User: The target is a bacterial DUF2283 domain-containing protein: MKLKYFPDTDTLHITLSDGKVIETKDLNENILIDLDKDGKVISMTIEHARQKDKSLDVSYQTISSSSI

The starting antibody Fv is: VH: EVQLLESGGGLVQPGGSLRLSCAASGFTLNSREMSWVRQAPGKGLEWVSSIRVSILETYYADSVKGRFTISRDNSKNTLYLQMNSLRAEDTAVYYCARLVRYSAGTGEPTDVWGQGTTVTVSS VL: QAVLTQPASLSASPGASASLTCTLRSGINVGDYYIYWYQQKPGSPPQYLLRYFSDSRKQQGSGVPSRFSGSKDASANAGILLISGLQSEDEADYYCMIEDTGRSVFGGGTKLTVL

Co-folded model of the target and the binder:
């Protein structure tokens, strides 16, 4: 998974897999999804990624199963 | 109302340059693809160039690659086509278009086309 | 060889059906692409009609009557635009288009005459 942020357009681009994009759909006015011929999501583009002019903040967390 | 309005066409000699503009109103230039499509007199449609505006990816038809440059200015909500080294075969009406856009699962797709601007390359 | 080939003209009677074909060149497979269809009337820009990938992946354009439909003929390597119940206002030029890796290609167009 690769993330690219484009400050000029306030856009976050997320690449989920390699593949040939044959279809792009608007999920809503700010989110595009790119699909291959099998309907697999290749990438997503999220526009207006900052909220209220704050800096873009991205984090991830793996949620572990509790053991005994 | 969503509209595209092209301008900057005209008469130019071979080897000359023109810059076409496409002003968008009623929406911001954040579409998947914004495109230039041309149509020579009495001929069919020919795709010229596209830009994925939000990530600045550009694409060109082989017939114009190296001579034409697609770009945009988001502060002016305007798409551009810089045309250099013009040839007689570039004579056409140039349309600016937003490719089909729809909301997944809810809306029907629509496209937006301008009325076109005429470029004539003639000695 | 052109990437997309369309017959130059087609005539059909009012109330009949017209089947417009868009044949992909050898080396590319119609099964791998959305086939987009556009209508253009004289003096106007083109207008999106529909796109077709499969019966479960297709989208009709806004305000486009259901008598316009898309399909594919895999044996002919072709996309098909079917217009049923032809009306005089269907007289127009029709273009197919495919997209591949951000590039678009139009067919040469078919002039449909309703007479």

Where do they meet?

Model: The site centres on target residues Lys20 to Asp26, flanked by Phe6, His13, Leu32, Asp34, Lys37, Thr45 and Glu47. Numbering runs sequentially along each chain, VH and VL separately. Every structure and outcome here is computed, with no experimental confirmation. Each step mutates the incumbent, the best design so far, and is compared with it.

User: Assess whether VL Phe53Glu with VL Asp100Lys damages binding.

Model: It does; predicted binding suffers greatly. VL Phe53 rests against target Ile22 and Lys37, and VL Asp100 forms a salt bridge with target Lys20. The variant cannot be placed reliably, but losing the ring and setting lysine against lysine are plausible costs.

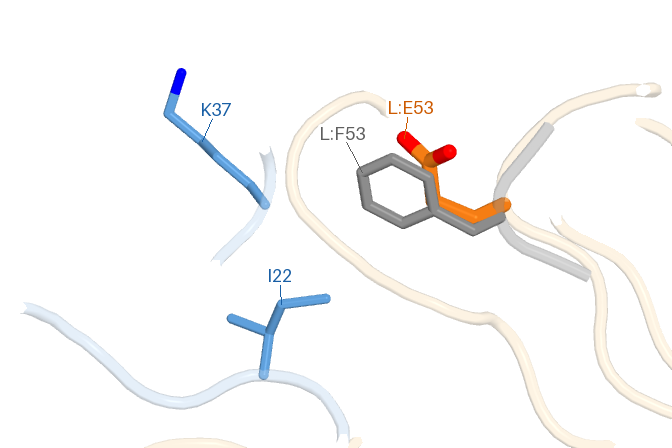
VL Phe53Glu overlaid on the incumbent's pose near target Ile22 and Lys37, with the old side chain gray, the new orange and target residues blue. In every panel, a dashed line is a polar contact in that particular model; only those that persist from model to model count as bonds in the text.

User: Is VH Arg32Ile with VH Arg52Phe better, worse or the same?

Model: Worse, by prediction. In the incumbent, VH Arg32 touches target Leu32, while VH Arg52 pairs with target Asp34 and hydrogen-bonds to target Thr45. Phenylalanine can supply neither polar interaction, which may matter, though the new pose is uncertain.

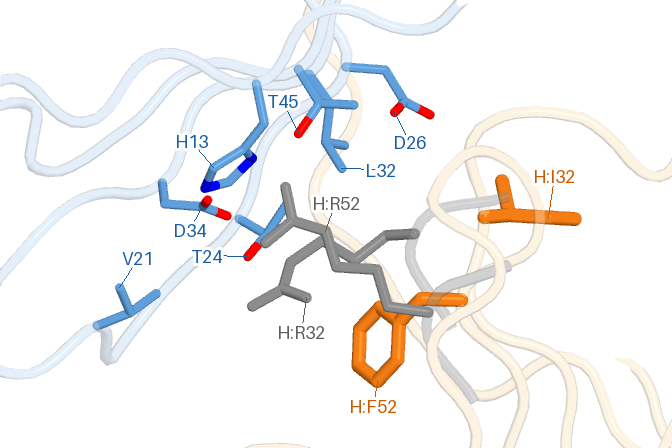
VH Arg32Ile and Arg52Phe near target Leu32, Asp34 and Thr45.

User: Is the effect of VH Arg32Thr with VH Arg101Ser on affinity positive, negative or null?

Model: About null in the model, so the incumbent stays. VH Thr32 gives up target Leu32, and VH Ser101 loses the salt bridge to target Asp26. Both contacts appear dispensable, which points to VH Arg52Phe as the likelier problem in the previous step.

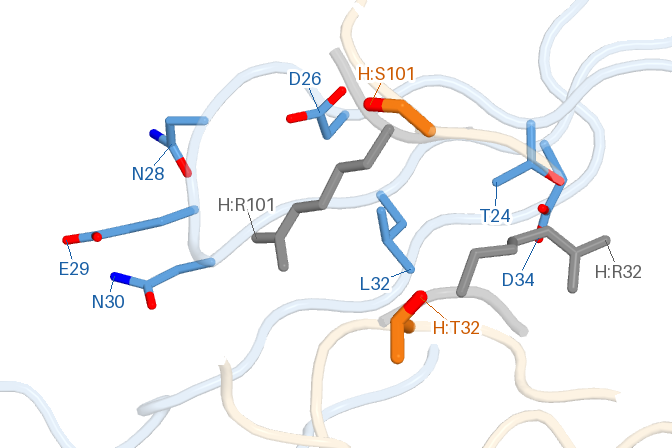
VH Arg32Thr and Arg101Ser near target Asp26 and Leu32.

User: Is VH Ile55His with VH Tyr102Glu expected to keep, gain or lose binding?

Model: Likely to keep it, without displacing the incumbent. VH His55 lacks isoleucine's contacts with target Phe6 and His13, though VH Leu56 now reaches that phenylalanine. VH Glu102 retains the backbone bond to target Asp26 and pairs with target Lys25, but approaches the like-charged target Glu23. Gains and losses may cancel.

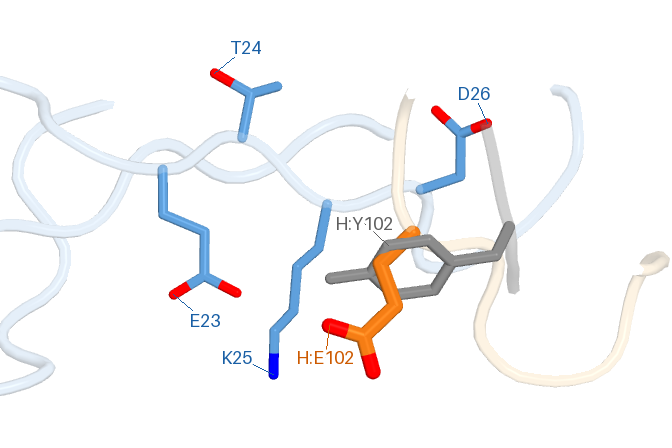
VH Tyr102Glu beside target Glu23, Lys25 and Asp26.

User: Say what VH Arg32Lys with VL Tyr34Asp does to the interaction.

Model: It loosens the predicted interaction, leaving no dependable pose. VL Tyr34 lies against target Ile22 and Glu23, hydrogen-bonding to the latter. Aspartate would put an acid beside an acid, presumably a harsher change than swapping one basic side chain for another near target Leu32.

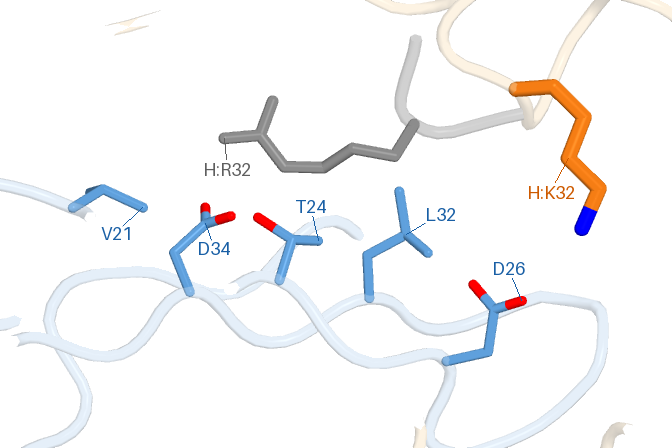
VH Arg32Lys overlaid on the incumbent's pose near target Asp26 and Leu32.

User: Assess whether VH Glu33Tyr with VH Tyr102Arg damages binding.

Model: It doesn't; modelled binding is stable, and the incumbent remains. VH position 33 has no lasting contact either way. VH Arg102 trades tyrosine's contact with target Lys25 and backbone bond to target Asp26 for a salt bridge to that aspartate and contact with target Leu32. Meanwhile, VL Arg51 loses its bridge to target Glu23.

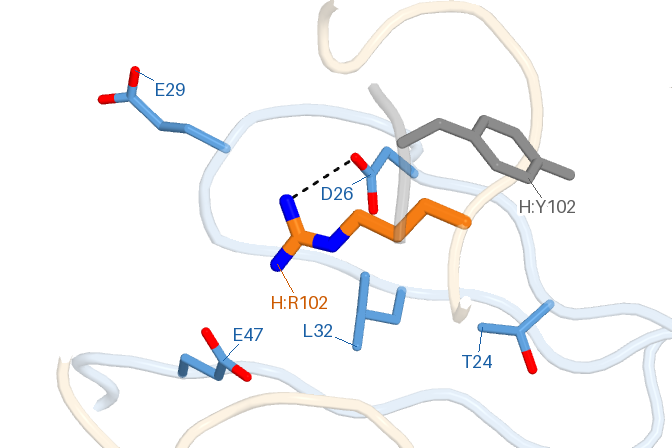
VH Tyr102Arg near target Asp26 and Leu32, with the old binder overlaid on the new pose.

User: Is VH Asn30Arg with VL Arg51Lys better, worse or the same?

Model: Better, by prediction, and both mutations carry forward. VH Asn30 hydrogen-bonds to target Glu47, whereas the longer arginine bonds to target His48. VL Lys51, in the framework, drops the salt bridge to target Glu23, and VH Tyr102 gains contact with target Leu32. The VH gains may outweigh the lost bridge, but neither mutation is isolated.

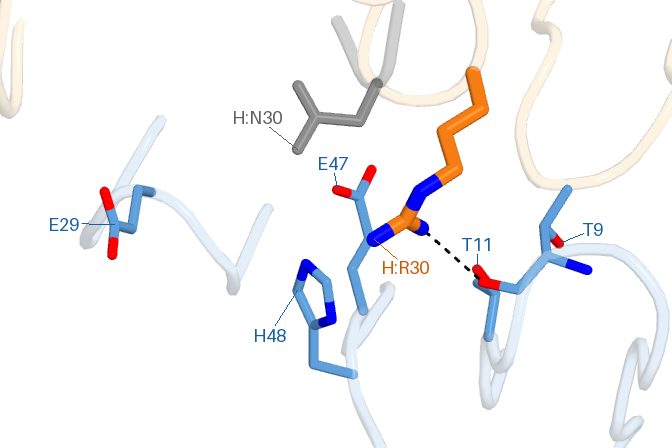
VH Asn30Arg near target Glu47 and His48.

User: Is the effect of VL Asp32Gln with VL Arg57Lys positive, negative or null?

Model: Negative for computed affinity. VL position 32 only grazes the target either way. VL Lys57 preserves the bridge to target Glu23 but loses arginine's hydrogen bonds to the backbone of target Asp36 and Lys37, suggesting that charge alone cannot replace the branched guanidinium group. A backbone bond from VH Ser103 to target Asp26 also disappears.

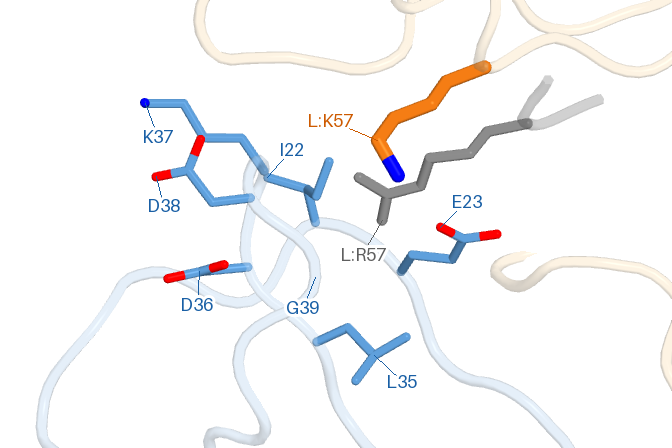
VL Arg57Lys near target Glu23, Asp36 and Lys37.

User: Is VH Gly105Ala with VL Asp100Glu expected to keep, gain or lose binding?

Model: Likely to gain, making this the incumbent. VL Glu100 keeps the salt bridge to target Lys20 and also lies against it, perhaps through its extra methylene. VH Ala105 loses glycine's faint touch on target Asp26. Elsewhere, VH Arg30 and Ser31 engage target Glu47, so the benefit may be spread out.

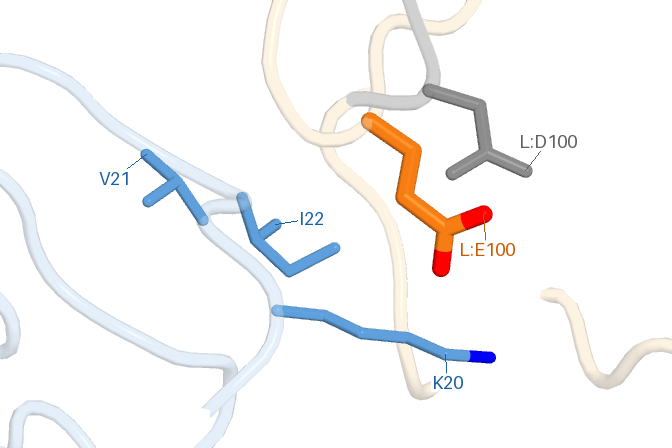
VL Asp100Glu beside target Lys20, Val21 and Ile22.

User: Say what VH Arg30Ala, VH Ile55Thr and VL Tyr34Lys do together.

Model: They loosen the predicted interaction severely, and the pose becomes unreliable. Alanine cannot reproduce VH Arg30's bonds to target Glu47 and His48, threonine offers target Phe6 less nonpolar surface, and lysine removes the ring beside target Ile22 and Glu23. Their shares of the loss are unknown.

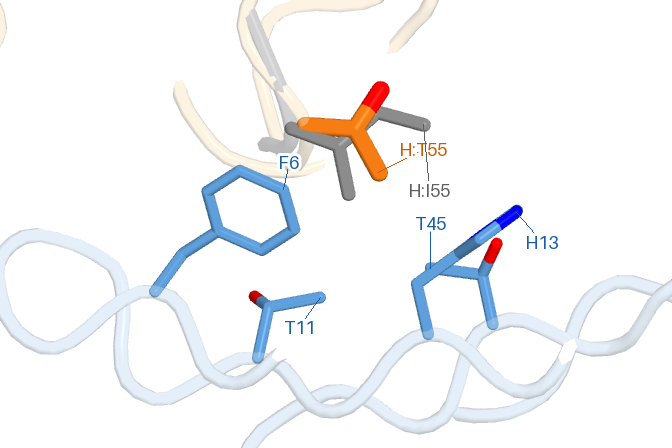
VH Ile55Thr near target Phe6 and His13.

User: Assess whether VH Ser54Thr, VH Tyr102Arg and VL Thr101Ile damage binding.

Model: They do; predicted binding suffers. VH Thr54 keeps serine's contacts with target Thr9 and Thr11 and touches target Glu47, which loses its bonds to VH Arg30 and Ser31. VH Arg102, tolerated earlier, again pairs with target Asp26. VL Ile101 loses threonine's hydrogen bonds to the backbone of target Val21. The lost bonds are plausible causes.

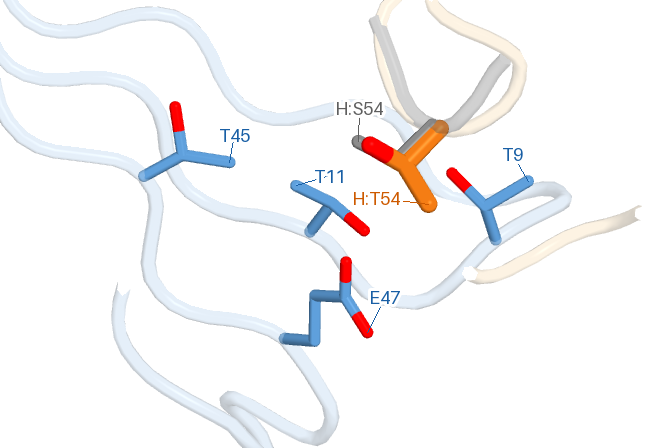
VH Ser54Thr near target Thr9, Thr11 and Glu47.

User: Is the effect of VH Arg32Asn with VL Tyr34Arg positive, negative or null?

Model: Strongly negative for modelled affinity. VH Asn32 lets go of target Thr24 and Leu32. VL Arg34 gains a salt bridge to target Glu23 but lacks tyrosine's contact with target Ile22. Since VH position 32 sheds its contact harmlessly in an earlier step, the missing ring is the stronger suspect.

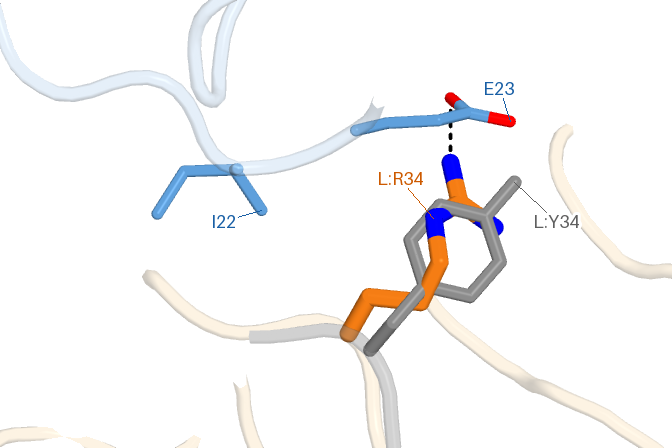
VL Tyr34Arg beside target Ile22 and Glu23.

User: Is VH Ser54Leu with VL Arg57Tyr expected to keep, gain or lose binding?

Model: Likely to lose a great deal. VH Leu54 keeps the backbone bond to target Thr9 but shifts from target Thr11 to Glu47, where its bulk may disrupt VH Ser31's bond. VL Tyr57 makes none of arginine's links to target Glu23, Asp36 and Lys37, again suggesting a need for guanidinium there.

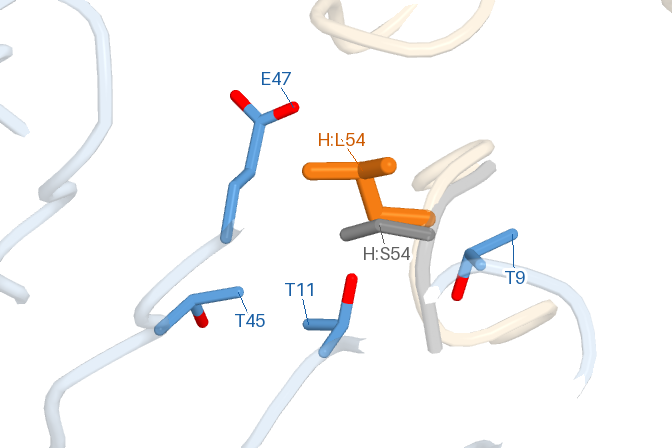
VH Ser54Leu near target Thr9, Thr11 and Glu47.

User: Say what VH Arg32Phe, VH Ser54Pro and VL Asp32Leu do to the interaction.

Model: They loosen it sharply in the model, with no trustworthy placement. Proline could distort the loop at target Thr9 and Thr11, phenylalanine puts a rigid ring near target Thr24 and Leu32, and leucine removes an acid beside target Lys37. Any of these might contribute.

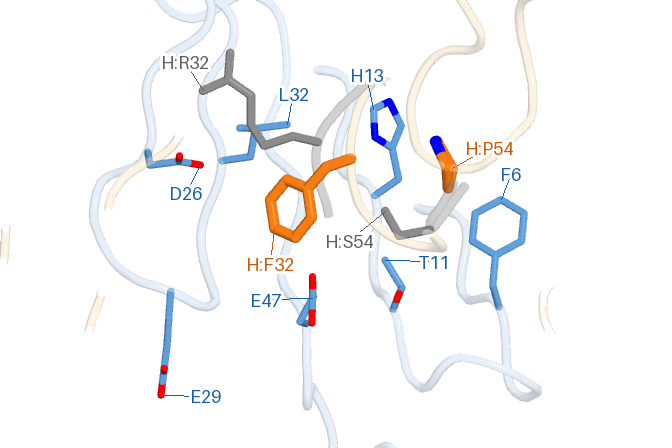
VH Ser54Pro and Arg32Phe near target Thr11, Leu32 and Glu47.

User: Is the variant with VH Leu56Gly, VH Asp111Glu and VL Lys51Arg better, worse or the same?

Model: Better, by prediction, and all three carry forward. VL Lys51 only brushes target Glu23, while arginine rests against it and restores the salt bridge. Neither VH position holds the target before or after, though VH Arg52 now settles against target Leu32 and Thr45. The opposite VL swap also accompanies a gain, so indirect effects of the VH mutations may matter.

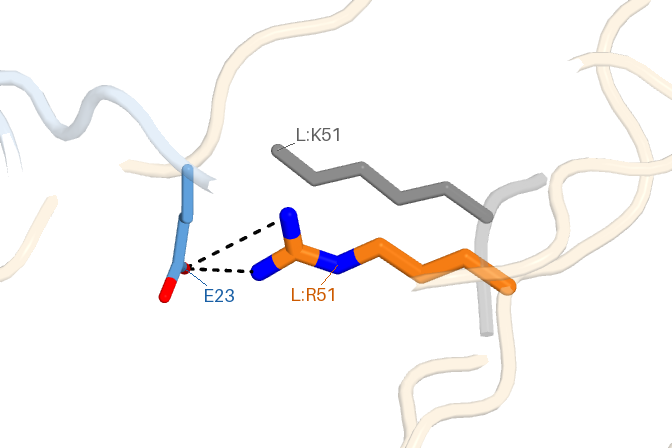
VL Lys51Arg beside target Glu23.

User: Assess whether VH Ile55Leu with VL Thr101Met damages binding.

Model: It does; computed binding suffers greatly. VH Leu55 retains target His13 but loses target Phe6. VL Met101 touches target Lys20 and Val21 and keeps the backbone pairing, but has no hydroxyl to bond to that valine's backbone. VH Arg52 also loses target Leu32 and Thr45. With VH Ile55His tolerated earlier, these latter losses seem more telling.

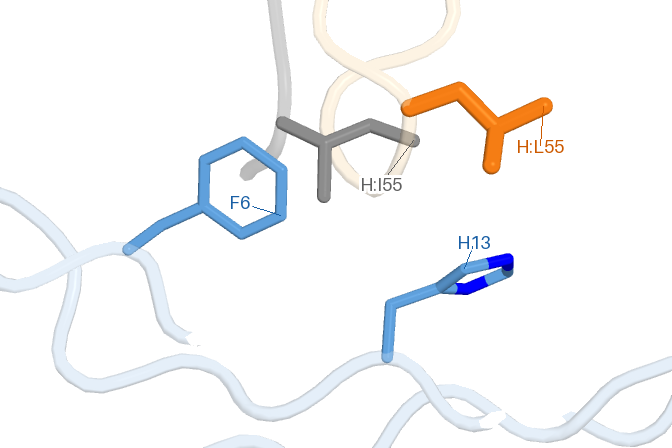
VH Ile55Leu near target Phe6 and His13, with the old binder overlaid on the new pose.

User: Is the effect of VH Arg52Asn with VH Arg98His positive, negative or null?

Model: Strongly negative for predicted affinity. The short, neutral VH Asn52 loses the salt bridge to target Asp34 and the contacts with target Leu32 and Thr45. VH His98 gives up only a glancing contact with target Asp26, so VH Arg52 is probably the greater loss.

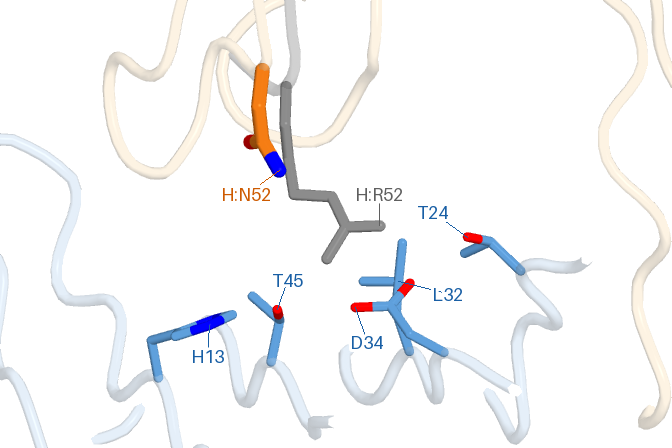
VH Arg52Asn near target Leu32, Asp34 and Thr45.

User: Which design ranks highest overall?

Model: The incumbent from the fifteenth step: VH: EVQLLESGGGLVQPGGSLRLSCAASGFTLRSREMSWVRQAPGKGLEWVSSIRVSIGETYYADSVKGRFTISRDNSKNTLYLQMNSLRAEDTAVYYCARLVRYSAATGEPTEVWGQGTTVTVSS VL: QAVLTQPASLSASPGASASLTCTLRSGINVGDYYIYWYQQKPGSPPQYLLRYFSDSRKQQGSGVPSRFSGSKDASANAGILLISGLQSEDEADYYCMIEETGRSVFGGGTKLTVL

It carries VH Asn30Arg, Leu56Gly, Gly105Ala and Asp111Glu, plus VL Asp100Glu, with VL position 51 back at arginine. Its predicted binding is far better than the start's, and the interface is modelled with moderate confidence.

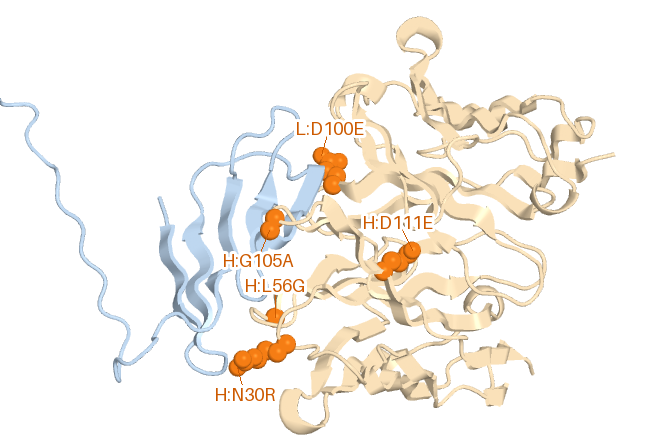
The final complex, with the target pale blue, the binder pale orange and side chains that differ from the start as orange spheres.

User: What does this target want from a binder?

Model: The predictions favor arginines facing its acids and exposed backbone: VH Arg52 at target Asp34, VH Arg30 at target Glu47, VL Arg57 at target Lys37's backbone and, less certainly, VL Arg51 at target Glu23. They also favor glutamate at VL position 100 for target Lys20, threonine at VL position 101 for target Val21's backbone, aromatic VL Tyr34 and Phe53 against target Glu23 and Lys37, and a small VH Ser54 by target Thr9.

VH Tyr102 binds target Asp26 through its backbone and seems to allow other side chains, while VH positions 32, 55 and 101 each tolerate a replacement. Because mutations come in groups, each preference is an inference. The predictions argue against reversing the charge facing target Lys20, replacing those VL rings with charged residues, making VL position 101 nonpolar, enlarging VH Ser54, or giving up VH Arg52 or VL Arg57.